Side-chain preferences of a minibinder against HrcA

The starting design is an 82-residue minibinder that sits against the strands of HrcA, a bacterial heat-inducible transcription repressor, and reaches onto the neighbouring helices. The target comes from the Bacteroidota/Chlorobiota group, and its sequence may represent one domain of the protein. Every structure and outcome described here is computed, and none is measured.

Target sequence: MSFMEYPELSQREKEVLQFIIQDFIKTASPVASRSLVSHHQLNVSSATVRNAMNSLETKGFLDHPHTSAGRVPTDMGYRFYVHSLMHYDRLTRQEQQQLDRITARFSNDIDDGVITAARLLARLSNLLAVVVAPKLANGIFNKLEIISLSSTRLLIVLTIQSGLAKTVNIEVESEISRGDLDRASAFLNDRLQGQKLSDIARHIADMLRDYEYEDRSGLVRVFIDSADTIFEDQHVRKFHFGGAEYIAMQPEFSDLSQYRSIVELIEDEDMIIHLLENQERGVSDSEVRVRIGSEHNIQQIEQCSVVSASYTLGSVTGTIGLVGPKRMNYPRMIALVEQLANRFNKAKFDY

Starting design: MNYSFDDQRDIKKAEVEEDEDGNITATAEFPDGEIVLSKSSDGSMSLEFNGEPAYVQNESALSRLLRAIKSFVLAEQRAALQ

Co-folded model of the target and the binder:
């Protein structure tokens, strides 16, 4: 939704909306004008605040639950708060130290690092944390090393420029001499260096045509025939979840039908990918994205908001996200996601 | 038949053991055979497939293979605790 499509708000209306959202985030209870005046020690009457609340409701920023005299934010109210009203939080020194330890764990084990990061993010947020691992097929070829296991088996170790590696076991029809294996390996490394793995998979026959005729070992032909196994991701995207137990404790998910929506989200890889990797920009130029309720265009999760960011490991990209109720603490959740993504972006791997 | 460690569904089981002297033995079983990777305390590495020595172009490949086996074992241990 374009921000320029909102009705203009007076300074009073902006302050009242901000305070309502701050109180509702904390209590999950509809907010009354008297509680705002007393809680925030406002220098105006509750009648003045009530008039602003009525105006905000008419403008679409607040809703009136039929069971209460108080008001709750709408999705538009949350969006305006995130875009224009909230102040960004900083992490505590202890939280920063915990995130720094995640960077140290990436040195030789990316899978452990991302799993640990998802668990830490969930613990610090009390929400569902999701980490989507990067696709290796989007990576840039760095080197290829061959281990001859037997006369009929090769183990291929493929490294991309991020330092991430893939190992593939390949069957060959007959033994390839060490000399032929070394010559073919050197040629493959020279010809494929700097190419994107998905481009290699698509075009390998053309890339290797000149040498295939000269290669009496047949190894280049084996690589052409096995290209989808070697250079493509053959399996579904990996996801790492943390904190399903934390989000289940939120008041919004005490209803069985709402809790079932979270379980369904966890089990549906296509929905996770769509939800986290949608390109709509959220709060700032920091690449942290915020999706609020109906903005997902997915009815099953209209009670949820998502805070996400991309992370880059060299030449490949994954995604970090938090999923929780629309009344989440947006300033803090954005800070957590941003700071974790920054640590991943600065991680170095030995390859 | 072609496999990938990244998927873990092609590996039937794996173990990593370290003895008192710091020597590491990592094993991984595939549908058609078993690899045994050995790393001595001085850092030298070797690899066998079905009990026979494998040809290794570069020792750096073995370090990456050891990492892949360790990662698989950790994932199995975490699943078993749940």
């Amino acid at each position: 939704m374009s921000f320029m499509e909102y009705p203009e708000l007076s300074q009073r209306e902006k302050e009242v909306l901000q305070f309502i959202i701050q109180d509702f985030i904390k209590t999950a209870s509809p907010v009354a004008s008297r509680s705002l005046v007393s809680h925030h020690q406002l220098n105006v009457s509750s009648a003045t605040v009530r008039n602003a609340m009525n105006s905000l409701e008419t403008k679409g920023f607040l809703d009136h639950p039929h069971t209460s005299a108080g008001r709750v934010p709408t999705d538009m109210g949350y969006r305006f708060y995130v875009h224009s009203l909230m102040h960004y939080d900083r992490l505590t020194r202890q939280e920063q130290q915990q995130l720094d330890r995640i960077t140290a764990r990436f040195s030789n084990d990316i899978d452990d690092g991302v799993i640990t990061a998802a668990r830490l993010l969930a613990r610090l947020s009390n929400l569902l944390a999701v980490v989507v691992a990067p696709k290796l097929a989007n990576g840039i070829f760095n080197k290829l090393e061959i281990i001859s296991l037997s006369s009929t088996r090769l183990l291929i170790v493929l490294t991309i420029q991020s330092g991430l590696a893939k190992t593939v076991n390949i069957e060959v029809e007959s033994e390839i001499s060490r000399g032929d294996l070394d010559r073919a390996s050197a040629f493959l490394n020279d010809r494929l260096q700097g190419q994107k793995l998905s481009d290699i998979a698509r075009h390998i026959a053309d890339m290797l045509r000149d040498y295939e005729y000269e290669d009496r070992s047949g190894l280049v032909r084996v690589f052409i025939d096995s290209a989808d196994t070697i250079f493509e991701d053959q399996h579904v995207r990996k996801f790492h979840f943390g904190g399903a137990e934390y989000i289940a404790m939120q008041p919004e998910f005490s209803d069985l039908s709402q809790y079932r929506s979270i379980v369904e989200l966890i089990e549906d890889e296509d929905m996770i990918i769509h939800l986290l990797e949608n390109q709509e920009r959220g709060v700032s130029d920091s690449e942290v994205r915020v999706r609020i309720g109906s903005e997902h265009n997915i009815q099953q999760i209209e009670q949820c908001s998502v805070v996400s960011a991309s992370y880059t490991l060299g030449s490949v990209t994954g995604t970090i996200g938090l999923v929780g109720p629309k009344r989440m603490n947006y300033p803090r959740m954005i800070a957590l996601v941003e700071q974790l993504a920054n640590r991943f972006n600065k991680a170095k791997f030995d390859y | 038949m072609n496999y990938s460690f990244d998927d873990q569904r092609d590996i039937k089981k794996a173990e990593v053991e370290e003895d008192e002297d710091g020597n590491i033995t990592a094993t991984a079983e595939f549908p058609d055979g078993e690899i045994v990777l050995s790393k001595s305390s001085d850092g030298s590495m070797s690899l066998e497939f079905n009990g026979e020595p494998a040809y290794v172009q570069n020792e750096s490949a073995l370090s990456r293979l050891l990492r892949a086996i360790k990662s698989f074992v950790l994932a199995e241990q975490r699943a078993a605790l749940q």

Near the binder's N-terminus, Y3 and F5 form backbone hydrogen bonds with target N169 and T167. Binder strand residues I35, L47 and F49 cover a patch formed by target I147, L149 and S150, and the binder loop from A54 to Q57 runs along the same target strand. The binder's helix then stretches from target E145 and V157 to target D112 and I115. Each candidate is compared with the baseline, the best design up to that point.

1. With Y55H, computed binding goes down sharply. In the baseline, this loop tyrosine pairs its backbone with target S148, rests against S148, R178 and L181, and hydrogen-bonds to D182. The histidine candidate cannot be placed reliably on the target, so its contacts are unknown. The smaller, more polar ring probably cannot reproduce the reach and packing of tyrosine. The starting design remains the baseline.

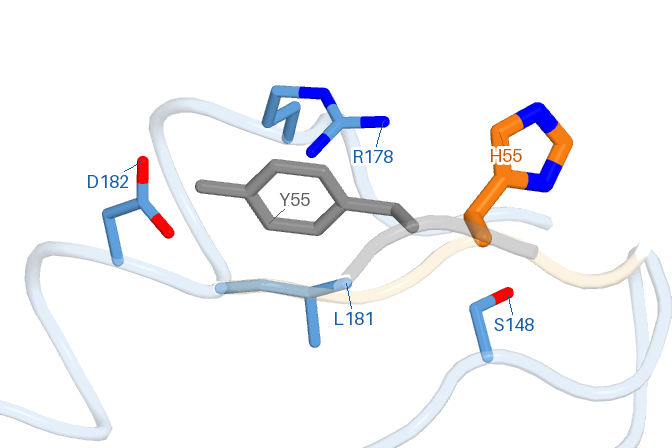
Y55H beside target S148, R178, L181 and D182, with the old side chain in gray, the new one in orange and target residues in blue. Only one of the repeated predictions is pictured each time, with dashes for its possible hydrogen bonds; the text follows the consensus of the predictions, so the two can differ.

2. The helix swap A68Q gives a better predicted binder. Alanine has no consistent partner here, whereas glutamine hydrogen-bonds to target T167 and to the backbone of target A165. Its longer side chain apparently bridges a gap to polar groups on the target strand, outweighing the packing lost between binder R64 and target Y351 and between binder L65 and target L155. Q68 is carried forward.

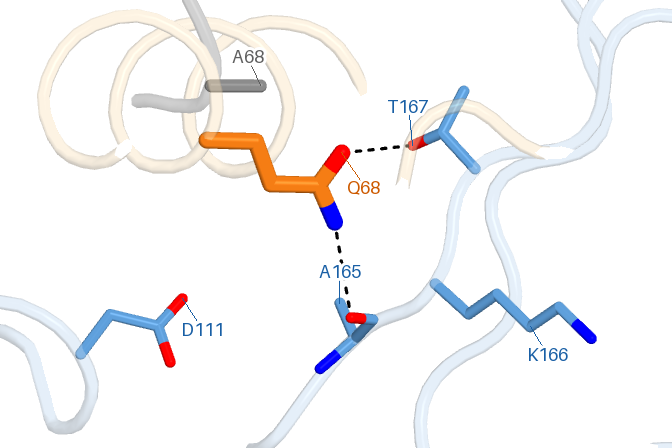
A68Q with target D111, A165, K166 and T167.

3. One helical turn earlier comes R64I, and predicted affinity rises. The baseline arginine lies against target V157, T159 and A165, with its positive charge close to that of target K143. Isoleucine keeps the contacts with V157 and T159 and carries no charge. The gain plausibly comes from relieving repulsion while giving a largely nonpolar patch a hydrophobic partner. I64 joins the baseline.

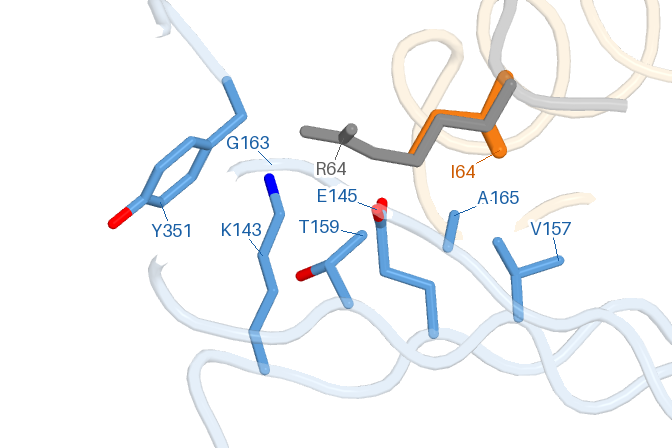
R64I among target residues including K143, V157, T159 and A165.

4. A candidate combining F49L and I64N is predicted to bind far more weakly. In the baseline, F49 extends from a binder strand onto target L149 and S150, while I64 covers target V157 and T159. No dependable arrangement of the complex emerges after the swaps. Shrinking one side chain and making the other polar could each cost hydrophobic packing, but their effects cannot be separated. Neither is kept.

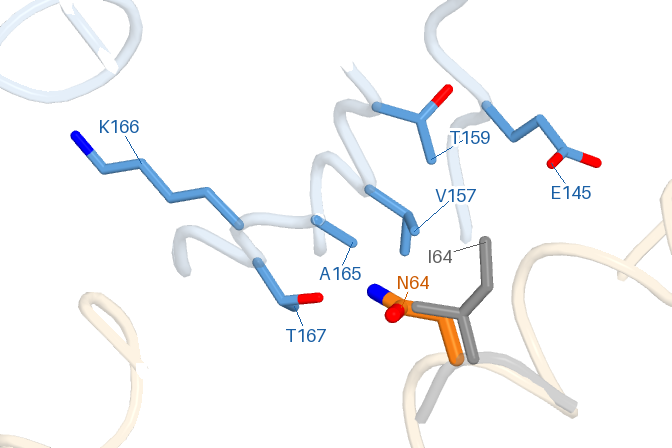
I64N, with the candidate laid onto the earlier design's pose, near target V157, T159 and A165.

5. S71N, in the helix, leaves computed binding about level. Serine rests against target D111, and asparagine hydrogen-bonds to the same residue. The two small polar side chains seem to serve similarly beside this acid, and the baseline keeps S71.

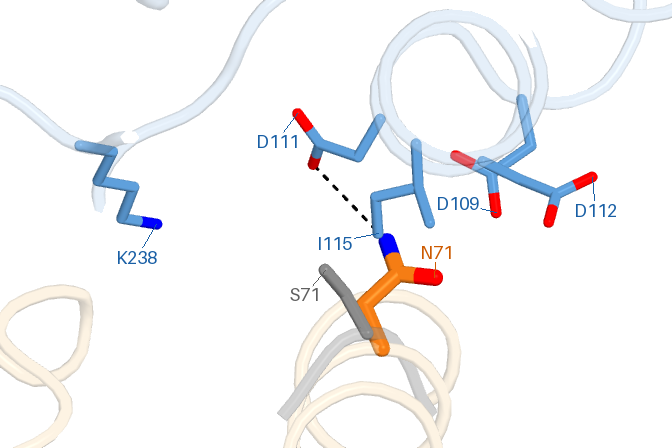
S71N with target D109, D111, D112 and I115.

6. After A61S, near the start of the helix, predicted affinity is essentially unchanged. Alanine nestles against target E145, I147 and V157. Serine retains E145 and V157, loses I147 and adds a hydrogen bond from its backbone to E145. Nearby, binder Q57 gains backbone pairing with target I146. Serine is probably small enough to fit the same space, but it brings no net advantage, and A61 stays.

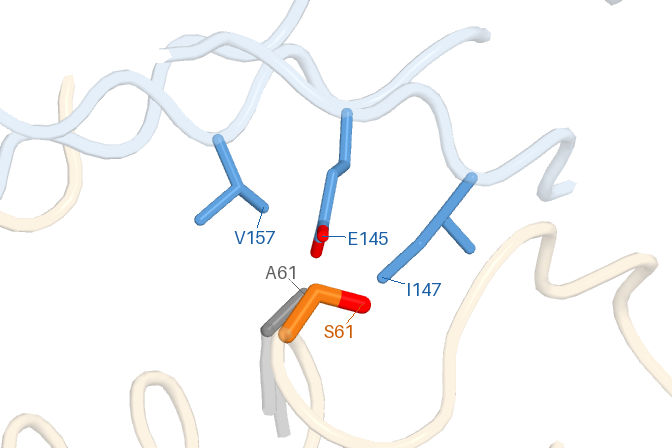
A61S beside target E145, I147 and V157.

7. The loop swap V56M is expected neither to help nor to hurt. Valine and methionine both lie against target I147, suggesting that the site accepts hydrophobic side chains of different shapes. The adjacent binder Q57 loses hydrogen bonds to target I146, D182 and S185, while binder Y55 and Q57 gain packing against D182, which may compensate. The baseline is retained.

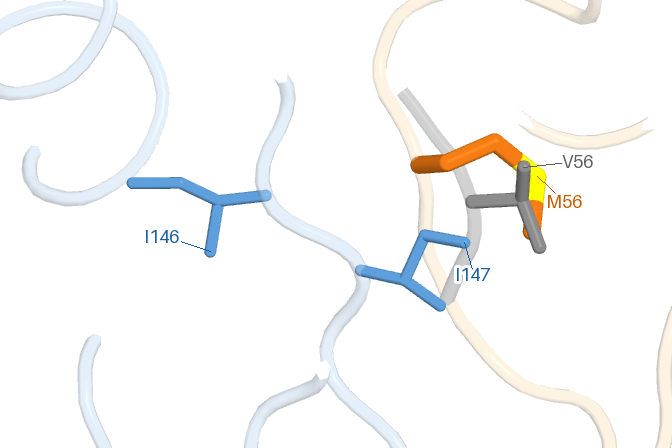
V56M with target I146 and I147.

8. With N58P, in the loop leading into the helix, predicted affinity falls. Asparagine hydrogen-bonds to target E145, whereas proline only touches it. Binder Q57 also loses its bonds to target I146 and D182, although V56M tolerates that loss. Proline cannot donate a hydrogen bond and restricts the backbone, and either property may be responsible. A salt bridge gained between binder R78 and target D112 does not make up the difference, so N58 is kept.

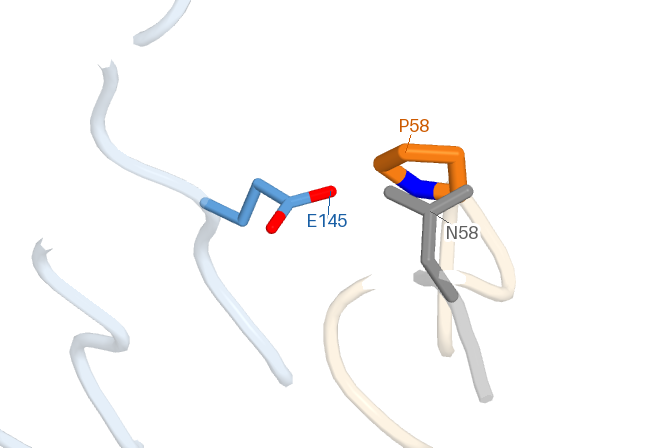
N58P next to target E145.

9. R78K, toward the end of the helix, makes no appreciable difference to computed binding. The baseline arginine only grazes target R119. Lysine forms a salt bridge with target D112 and contacts I115, but it also approaches the positive charge of target R105. Attraction and repulsion may roughly cancel, and the swap is not adopted.

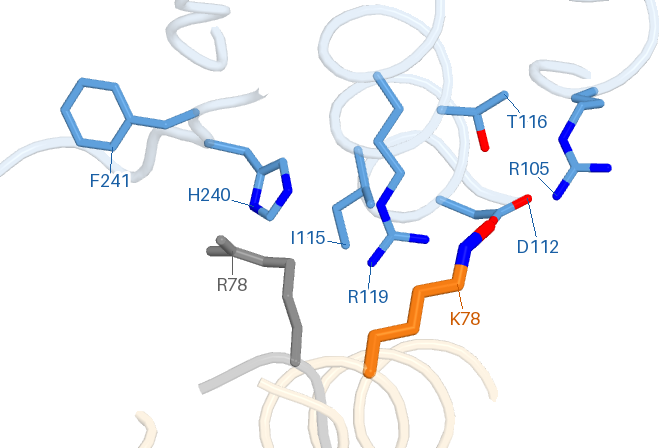
R78K among target residues including R105, D112, I115 and R119.

10. The A61F candidate is a much poorer predicted binder. Where alanine fits against target E145, I147 and V157, phenylalanine leaves I147 and spreads onto K143 and L144. Some contacts appear elsewhere, but binder Y55 loses target L181, and binder Q57 loses its hydrogen bonds to target I146 and D182. Since serine is tolerated here, the likely problem is bulk that shifts the helix and the adjoining loop. The baseline keeps alanine.

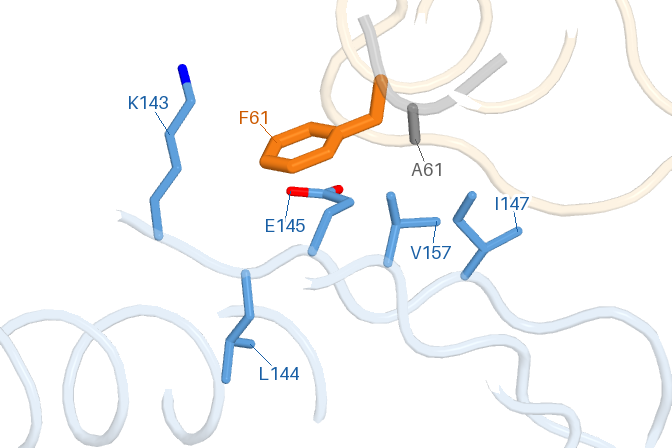
A61F with target K143, L144, E145, I147 and V157.

11. Reversing a loop charge with R9D leaves predicted affinity about the same. Arginine leans on target H235, while aspartate makes no lasting contact with the target. The H235 contact therefore seems to contribute little. R9 remains in the baseline.

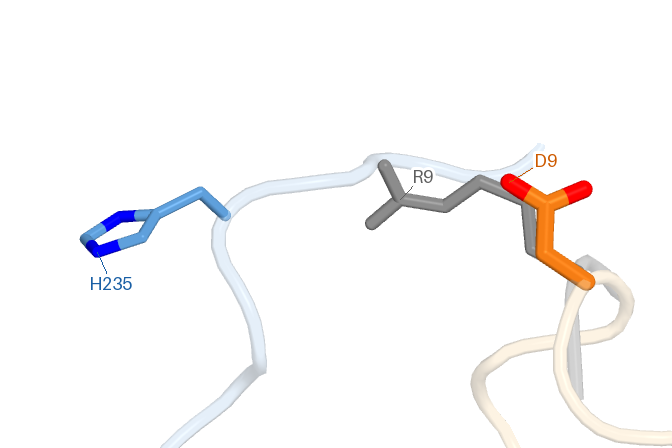
R9D and target H235.

12. V56E is expected to hurt binding severely. Valine covers target I147, but glutamate finds no stable partner. Its neighbours are disturbed too: binder Y55 loses its contacts with target L181 and D182, and binder Q57 its hydrogen bond to the backbone of target I146. Given that methionine is accepted, the probable cause is the cost of placing a charge against a hydrophobic side chain. V56 is retained.

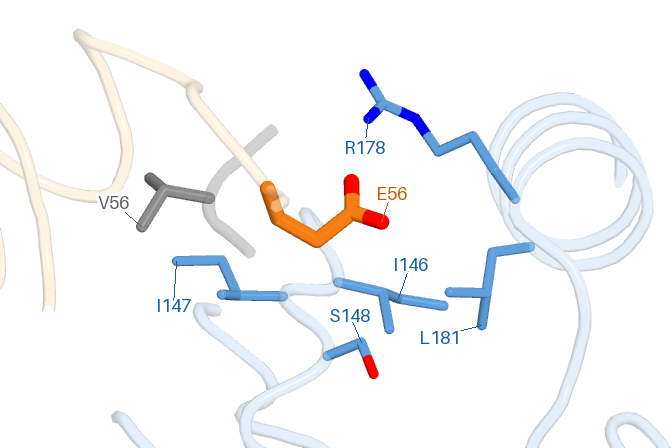
V56E with target I146, I147, S148, R178 and L181.

13. When N2I and R67Q are made together, computed binding holds steady. At the binder's N-terminus, asparagine contacts target I170 and hydrogen-bonds to the backbone of E171. Isoleucine trades that bond for broader packing across target V168, N169, I170, S226 and T229. In the binder's helix, R67 lies against target D109, whereas glutamine touches target N108 and bonds to its backbone. The swaps may each be neutral or may offset one another, and neither is carried forward.

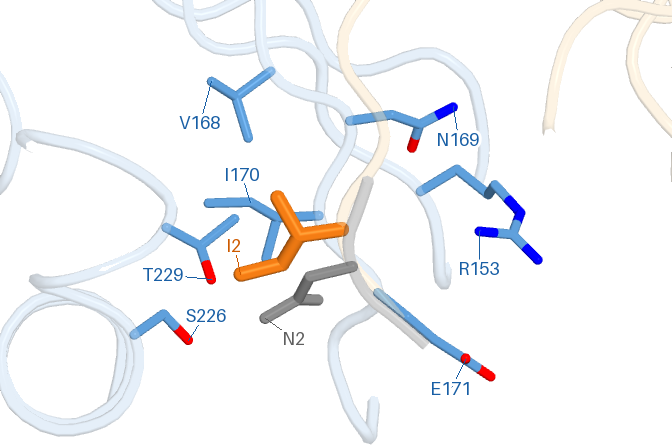
N2I among target residues including V168, I170, E171, S226 and T229.

14. The candidate carrying D10G and L74R is predicted to bind more tightly. Loop position 10 has no persistent target contact before or after. In the helix, leucine merely brushes target D112, I115 and R119, whereas arginine lies against D109 and D112 and forms a salt bridge with D109. Binder S71 shifts from target D111 to a hydrogen bond with D109, binder R67 leaves D109, and binder I64 gains target A165 and Y351. A positive charge meeting this acidic patch is a plausible explanation, but neither swap is tested alone, and glycine could act indirectly through its loop. Both enter the baseline.

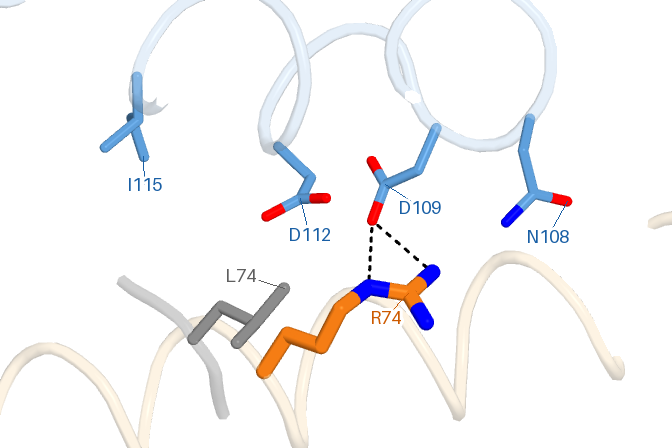
L74R beside target N108, D109, D112 and I115.

15. With Y55D, computed binding goes down. Aspartate forms a salt bridge with target R178 but gives up the tyrosine's backbone pairing with S148, its packing against S148, R178 and L181, and its hydrogen bond to D182. Binder Q57 also loses its bond to the backbone of target I146. As with histidine, a smaller polar residue appears unable to replace tyrosine, though the salt bridge may soften the loss. Y55 stays.

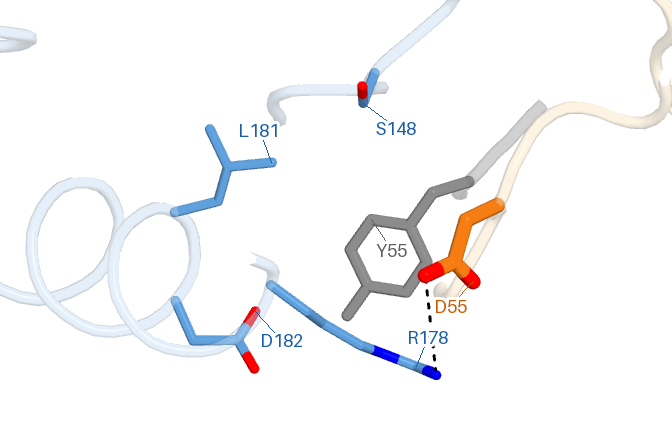
Y55D with target S148, R178, L181 and D182.

The best design overall is candidate 14, which carries D10G, R64I, A68Q and L74R. It is a far better predicted binder than the starting design, and its interface is modelled with confidence.

Final design: MNYSFDDQRGIKKAEVEEDEDGNITATAEFPDGEIVLSKSSDGSMSLEFNGEPAYVQNESALSILLRQIKSFVRAEQRAALQ

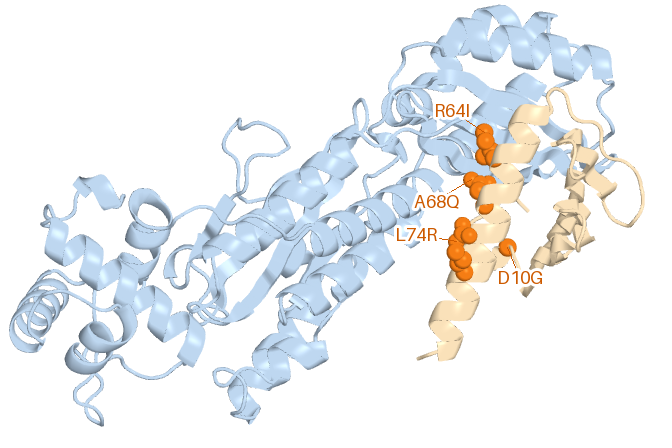
The whole final complex, with the target in pale blue, the binder in pale orange and the side chains that differ from the start as orange spheres.

The predictions favor a binder whose loop and helix fit closely over the target strand from E145 to S150. In the binder's loop, they prefer tyrosine at 55 to reach target L181 and D182, a hydrophobic residue such as valine or methionine at 56 against target I147, and asparagine over proline at 58. Along the helix, they favor a small residue at 61, hydrophobic isoleucine at 64 over target V157, and glutamine at 68 to hydrogen-bond with target T167. Arginine at 74, facing target D109 and D112, is favored in combination with glycine at 10. Backbone pairing by binder Y3 and F5 and packing by binder I35, L47 and F49 are present in both the starting and final designs, though none of these residues is varied alone.

Binder positions 9, 71 and 78, and the pair 2 and 67, accept the swaps tried with little predicted effect. The changes the predictions disfavor are a smaller polar residue at 55, a negative charge at 56, proline at 58, a bulky ring at 61, and leucine at 49 combined with asparagine at 64.